Designing a nanobody against PilT

The starting design is a nanobody modelled with all three CDR loops against a mostly helical surface of the bacterial twitching motility protein PilT. Every structure and outcome here is computed, and none has been confirmed by experiment.

Target sequence: MFVKAIVGRKGSGKTPIMLDQVESLANDKDSNIVFIEYGKTVDRILPHSVRLIDITEYPVRGYGQLIAFLAGMNAKDYDISHIFIDSLLKIADDYDRDHLDEFLLSLEKFAQRADVEITISISADRQDMTEESLRFLER

Starting binder sequence: QLQLVESGGGLVQAGGSMRLSCAASGFIEYAEMGWHRQAPGKQRELVAKILLSFIDYDDSVKGRFTISRDNTKNTVYLQMNSLKVEDTAVYYCAALEAIGLDFGAYWGQGTQVTVSS

Computed backbone of the complex, before any changes:
Amino acid sequence: MFVKAIVGRKGSGKTPIMLDQVESLANDKDSNIVFIEYGKTVDRILPHSVRLIDITEYPVRGYGQLIAFLAGMNAKDYDISHIFIDSLLKIADDYDRDHLDEFLLSLEKFAQRADVEITISISADRQDMTEESLRFLER
Amino acid sequence: QLQLVESGGGLVQAGGSMRLSCAASGFIEYAEMGWHRQAPGKQRELVAKILLSFIDYDDSVKGRFTISRDNTKNTVYLQMNSLKVEDTAVYYCAALEAIGLDFGAYWGQGTQVTVSS
């Protein structure tokens, strides 16, 4: 799978886990990393090779437009190797579980075609997720 | 620059059906495509939009209109059934496309739909 999800309640340490993975990957000369945040919430200094994007600066609302945004970046920079998306549900502003399932399936198809690994964070209880969404959990 | 050309409009009796097409000059798979309409003396309003599997309709057309697309033909459709006189308007195809970090909005020139009683 090209898409992996980190799931947990607000404050459960999802962002630090993602940032640790970013820092580890940035040591690889061949990696080209984009980190998408909701607002300016990252409070550590990232390697210069990591592109940090505050999604609130763009007219992106909902699951579909988020994928369109990623597709637009890929069309201009097809060498992106990894995308990290923090605070998915804030970006989507959509708490419908079926919409999340459709998004994850569409995101996986995009990621495979673009040859990009994507890691997302979801503020939710695992017991509230569908079986389809749980298939994307990071192990 | 994405170019959009609508077709399929015309005169139809109330209760009838009509299908609009919007041909795009480029790839639309990851663009938000939509249909808007403007009746005389009214503001342009959203009718339907589609992006991937995400579809949204204005309440006034739910159950009567269906938006769809064919990515291999770069074409978006609006199937309009059970047409009412109040559906009379110029129908515009619209696209919102991201390239890099830029967003572009593109509009067709419109096609007239007239529903007679």

Numbering runs sequentially along each chain and follows no antibody scheme. In the binder's CDR1, E29 forms a salt bridge with target R113, Y30 lies against target I67, A71 and F110, and E32 hydrogen-bonds to target Q65. In CDR2, L51 covers target G64, Q65 and A68, L52 meets target I67, S53 hydrogen-bonds to target E102, and F54 nestles among target Y63, G64, H99, E102 and F103.

In CDR3, I99 rests on target K76, and G100 makes a backbone-to-backbone hydrogen bond with target G72. Binder L101 contacts target Y58, F69 and M73, while the binder's own F103 sits against target P59 and F69. This is the first working design, the best so far, on which a round's substitutions are made and against which they are judged.

What happens when the binder changes from L to S at position 52 and from L to M at position 101?

The variant ranks far worse and is set aside. It cannot be placed on the target with confidence, so its contacts are unknown. Serine is small and polar where leucine offers target I67 a hydrophobic partner, and methionine is more flexible than the leucine against target Y58, F69 and M73. Either substitution could be responsible.

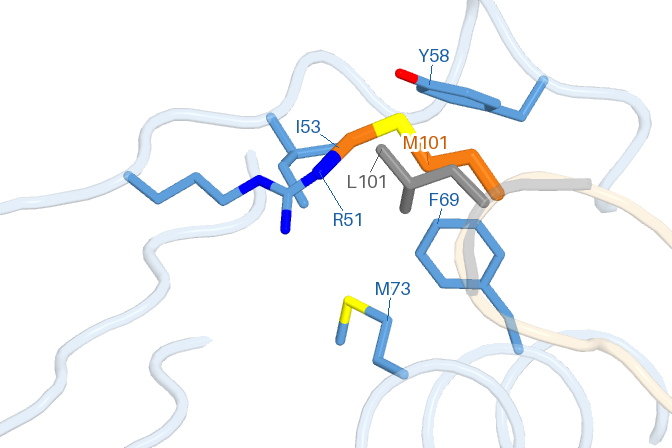
L to M at binder position 101, with the old side chain gray, the new one orange and target R51, I53, Y58, F69 and M73 blue. The close-ups each come from a single predicted structure, whose polar contacts are dashed; the description keeps to bonds found in a majority of the models.

How does D to N at position 56, in CDR2, fare?

It is strongly disfavored by the calculation, and aspartate stays. Binder D56 has no consistent contact with the target, yet replacing its charged group with a neutral amide leaves no reliable model of the complex. The contacts do not explain this result.

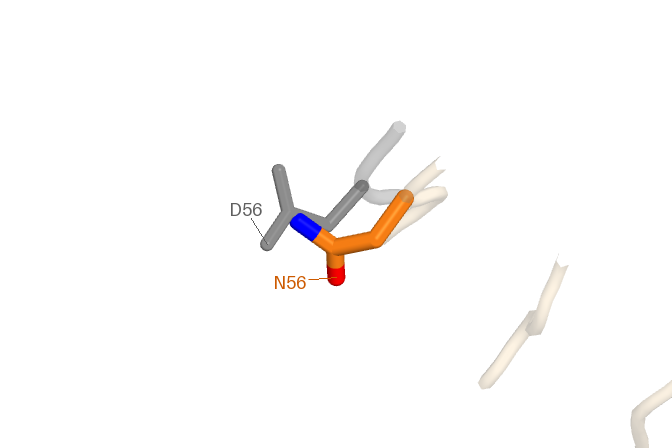
D to N at binder position 56, with no target residue near enough to draw.

What follows from D to K at position 102 together with A to E at position 105, both in CDR3?

The pair ranks better and enters the working design. Neither position holds a steady contact with the target before or after, and elsewhere binder L51 loses touch with target A68. The new charges might influence the loop's shape or its longer-range electrostatics, but the contacts offer no explanation, and neither substitution can be credited alone.

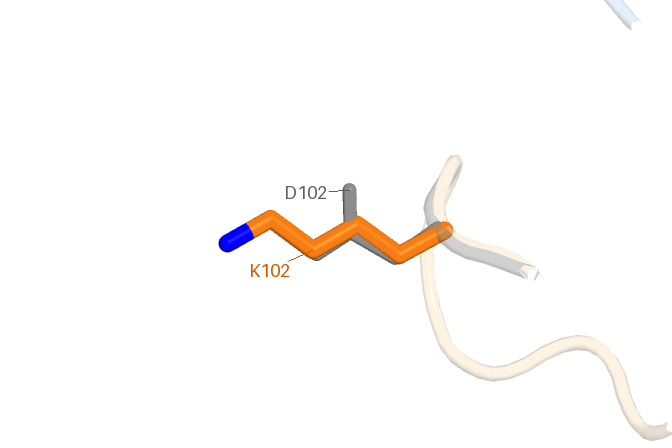
D to K at binder position 102, with no target residue within drawing distance.

Suppose the next round makes F to P at position 54 and F to W at position 103. How does the binder respond?

Predicted binding is far weaker, and both phenylalanines are kept. In the working design, binder F54 fills the site between target Y63 and target F103, while binder F103 touches target P59, V60 and F69. The variant has no dependable placement. Proline removes an aromatic ring and constrains the backbone, making it a plausible cause, though this round cannot separate the two substitutions.

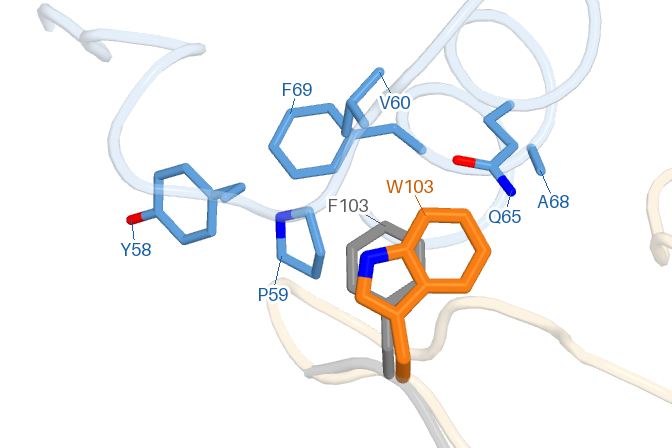
F to W at binder position 103, beside target Y58, P59, V60, Q65, A68 and F69.

What does L to I at position 51 do?

It is predicted to be beneficial and is carried forward. Leucine at this CDR2 position touches target G64 and Q65, whereas isoleucine touches only G64. Isoleucine is similarly hydrophobic but branches closer to the backbone, which may suit the loop or its close approach to the target's glycine. Added contact does not account for the gain.

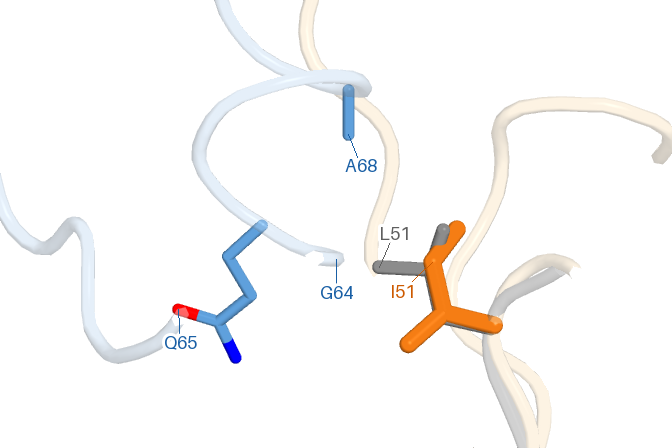
L to I at binder position 51, near target G64, Q65 and A68.

How do S to E at position 53 and F to S at position 54 affect the ranking?

The variant ranks far worse and is dropped. Binder S53 only grazes target E102 and S106 at this stage, and glutamate in its place forms a salt bridge with target K109. Binder L96 also gains contact with target Q65. Serine at 54, however, keeps none of the ring's contacts with target Y63, G64, H99, E102 and F103. The lost packing probably outweighs these gains, although glutamate near the acidic target E102 could carry its own cost.

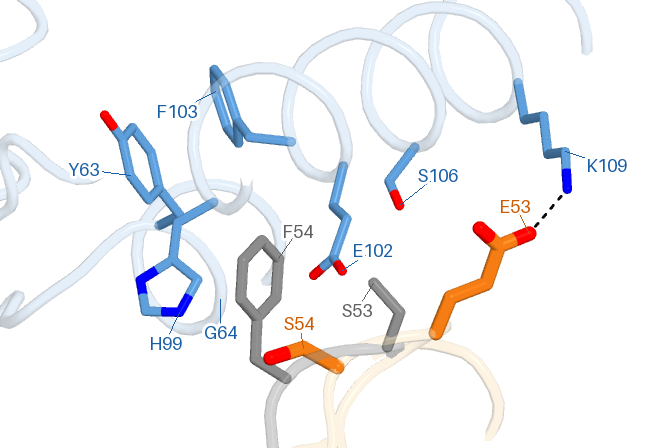
S to E at binder position 53 and F to S at position 54, with target Y63, G64, H99, E102, F103, S106 and K109.

In CDR1, what is the effect of Y to Q at position 30?

The variant is predicted to bind far worse, so tyrosine remains. Its ring lies on a hydrophobic patch formed by target I67, A71 and F110, and with glutamine no trustworthy arrangement of the complex emerges. A flexible polar amide is probably a poor replacement for a broad ring on this surface.

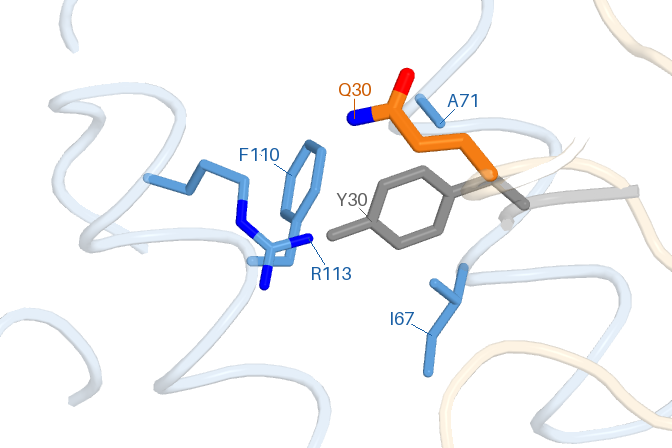
Y to Q at binder position 30, facing target I67, A71, F110 and R113.

What about F to Y at position 54 combined with F to M at position 103?

The calculation strongly disfavors the pair, and neither is kept. The binder's placement becomes uncertain, so the old contacts around target Y63 and F69 have no new counterparts to compare. Tyrosine adds a hydroxyl that the site around binder position 54 may not accommodate, while methionine takes a flat ring away from target P59, V60 and F69. Either or both may matter.

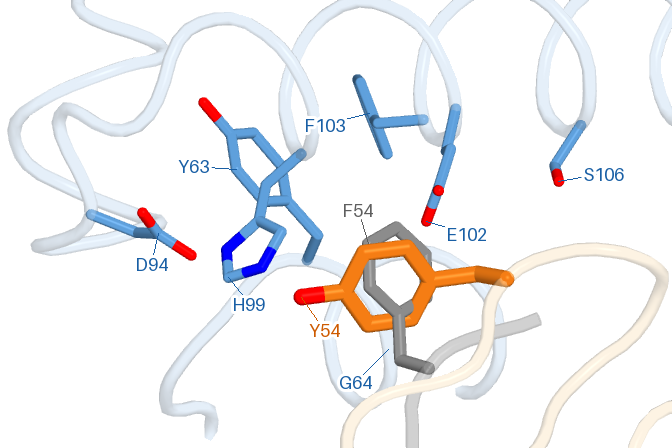
F to Y at binder position 54, among target Y63, G64, D94, H99, E102, F103 and S106.

Where does a round with Y to A at position 30 and G to K at position 100 lead?

It ranks far worse, leaving the working design unchanged, and yields no convincing bound structure. Alanine is too short to cover target I67, A71 and F110 as tyrosine does. Lysine adds a long side chain where binder G100 comes close enough to bond with the backbone of target G72. Both are plausible costs, and their shares are unknown.

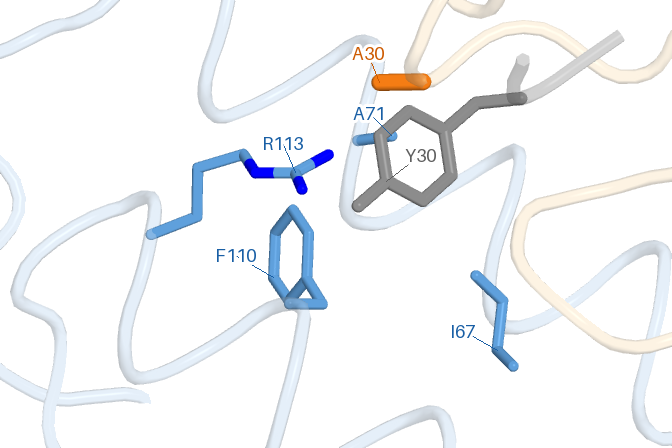
Y to A at binder position 30, with target I67, A71, F110 and R113.

How does the binder take L to Y at position 52 along with I to S at position 99?

The combination is predicted to be strongly deleterious and is discarded. Tyrosine keeps leucine's contact with target I67 and reaches target S106, while serine, like isoleucine before it, only brushes target G72 and K76. Elsewhere, binder Y30 loses its contact with target I67. The larger residue at 52 may crowd Y30 off that part of the helix, although an effect of the serine cannot be excluded.

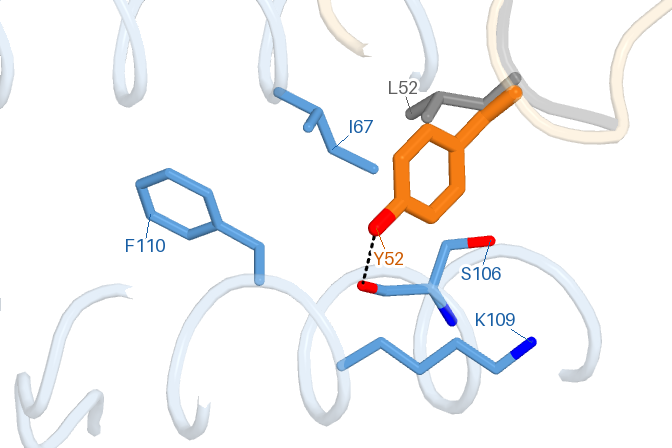
L to Y at binder position 52, near target I67, S106, K109 and F110.

What comes of G to P at position 100?

Predicted binding is much weaker, and glycine stays. Its backbone hydrogen bond to target G72 ties CDR3 to the helix, whereas the proline variant cannot be positioned reliably. Proline lacks a backbone NH and cannot adopt many of glycine's conformations, so it may disrupt the bond or the turn that presents it. A need for a small, flexible residue would also fit the earlier lysine variant.

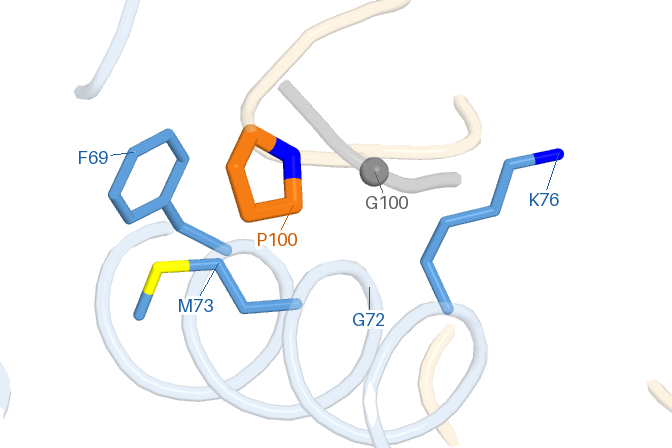
G to P at binder position 100, laid onto the earlier design's pose, with target F69, G72, M73 and K76.

How does F to W at position 103 fare by itself?

It is favored by the calculation and joins the working design. Tryptophan keeps phenylalanine's contacts with target P59 and F69, gives up target V60, and reaches target Q65 and A68. Binder E32 no longer lies snugly against target Q65, though their hydrogen bond remains. The larger ring system seems to span the target's loop and helix more fully. This also points to proline at 54 as the likely problem when the two were paired earlier.

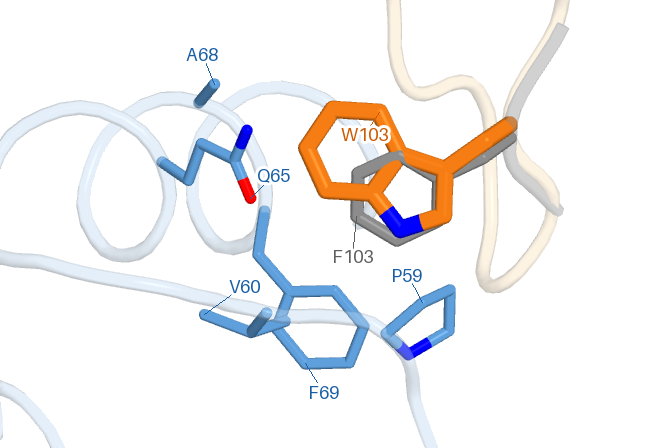
F to W at binder position 103, against target P59, V60, Q65, A68 and F69.

What is the result of Y to N at position 30?

The variant ranks far worse and is not retained. Asparagine still touches target A71 but loses tyrosine's contacts with target I67 and F110. Together with the glutamine and alanine variants, this suggests that the patch needs a large side chain with a broad nonpolar face.

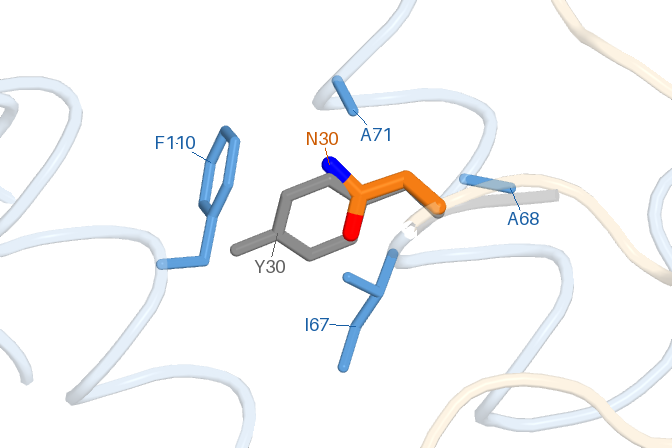
Y to N at binder position 30, beside target I67, A68, A71 and F110.

What happens with I to V at position 51 and S to G at position 53?

The pair is predicted to be about neutral, and the working design stands. Valine meets target G64 as isoleucine does, and it shares the branch near the backbone. Glycine gives up serine's hydrogen bond to target E102 and only skims that residue. Unless the two effects cancel, neither that bond nor isoleucine's extra carbon appears to contribute much.

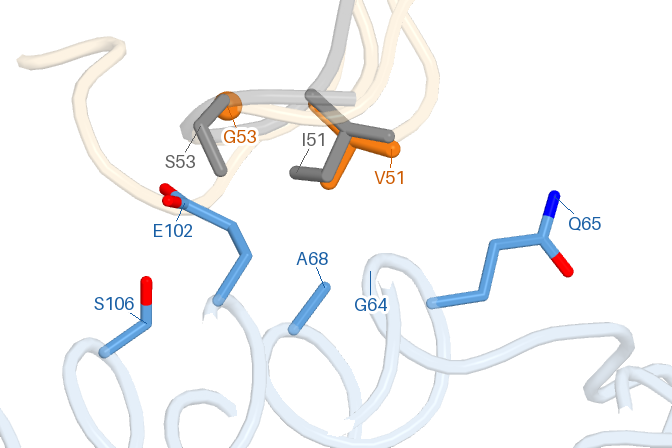
I to V at binder position 51 and S to G at position 53, with target G64, Q65, A68, E102 and S106.

How do S to N at position 53 and F to L at position 54 compare with the working design?

The variant is predicted to bind far worse and is set aside. Asparagine trades the hydrogen bond to target E102 for glancing contact with target S106 and K109. Leucine still meets target Y63 and E102 but misses G64, H99 and F103. Binder L52 gains contact with target S106, and binder E32 loses its hydrogen bond to target Q65. Leucine probably underfills the ring's site despite being hydrophobic, though asparagine may share the responsibility.

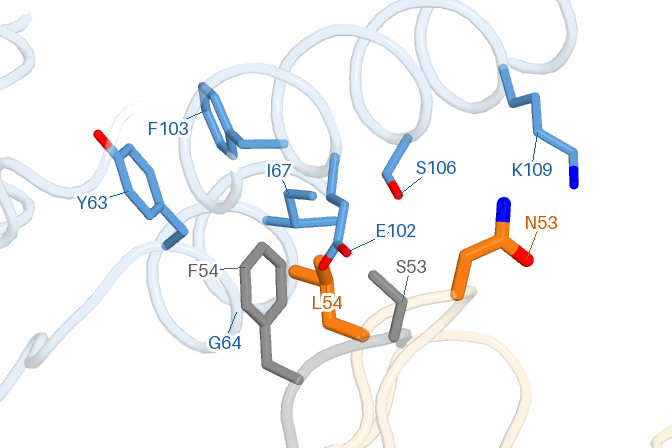
S to N at binder position 53 and F to L at position 54, with target Y63, G64, I67, E102, F103, S106 and K109.

The best design overall carries L to I at position 51, D to K at position 102, F to W at position 103 and A to E at position 105. It ranks far better than the start, and its interface is predicted with confidence.

Final binder sequence: QLQLVESGGGLVQAGGSMRLSCAASGFIEYAEMGWHRQAPGKQRELVAKIILSFIDYDDSVKGRFTISRDNTKNTVYLQMNSLKVEDTAVYYCAALEAIGLKWGEYWGQGTQVTVSS

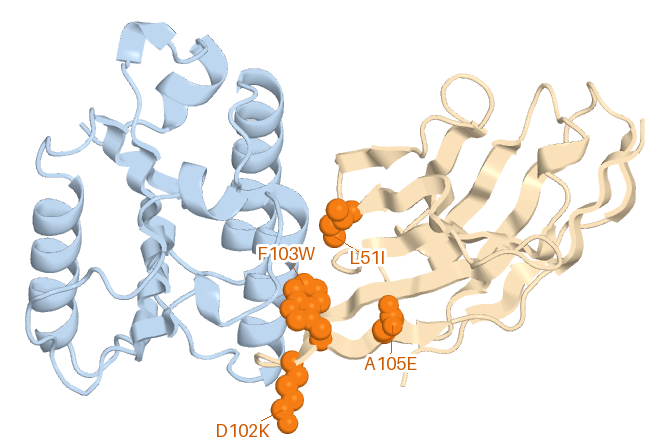
The whole final complex, with the target pale blue, the binder pale orange and the side chains that differ from the start as orange spheres.

Against this face of PilT, the predictions favor an aromatic side chain from each binder loop: tyrosine at 30 over target I67, A71 and F110, phenylalanine at 54 among target Y63, H99 and F103, and tryptophan at 103 across target P59, Q65, A68 and F69. The case for binder F54 rests on paired substitutions, all strongly disfavored. The predictions also favor glycine at 100 against the target backbone and a beta-branched hydrophobic residue at 51.

The best-ranked design keeps its leucines at 52 and 101 and its isoleucine at 99, each varied only in a pair, along with the untested polar contacts of binder E29 and E32. Binder K102 and E105 are favored together, and D56 is favored over asparagine, for reasons the contacts do not reveal. Position 53 appears to accept either serine or glycine. The predictions argue against small or amide side chains at 30, proline at 100, and giving up the ring at 54, even in exchange for a nearby salt bridge.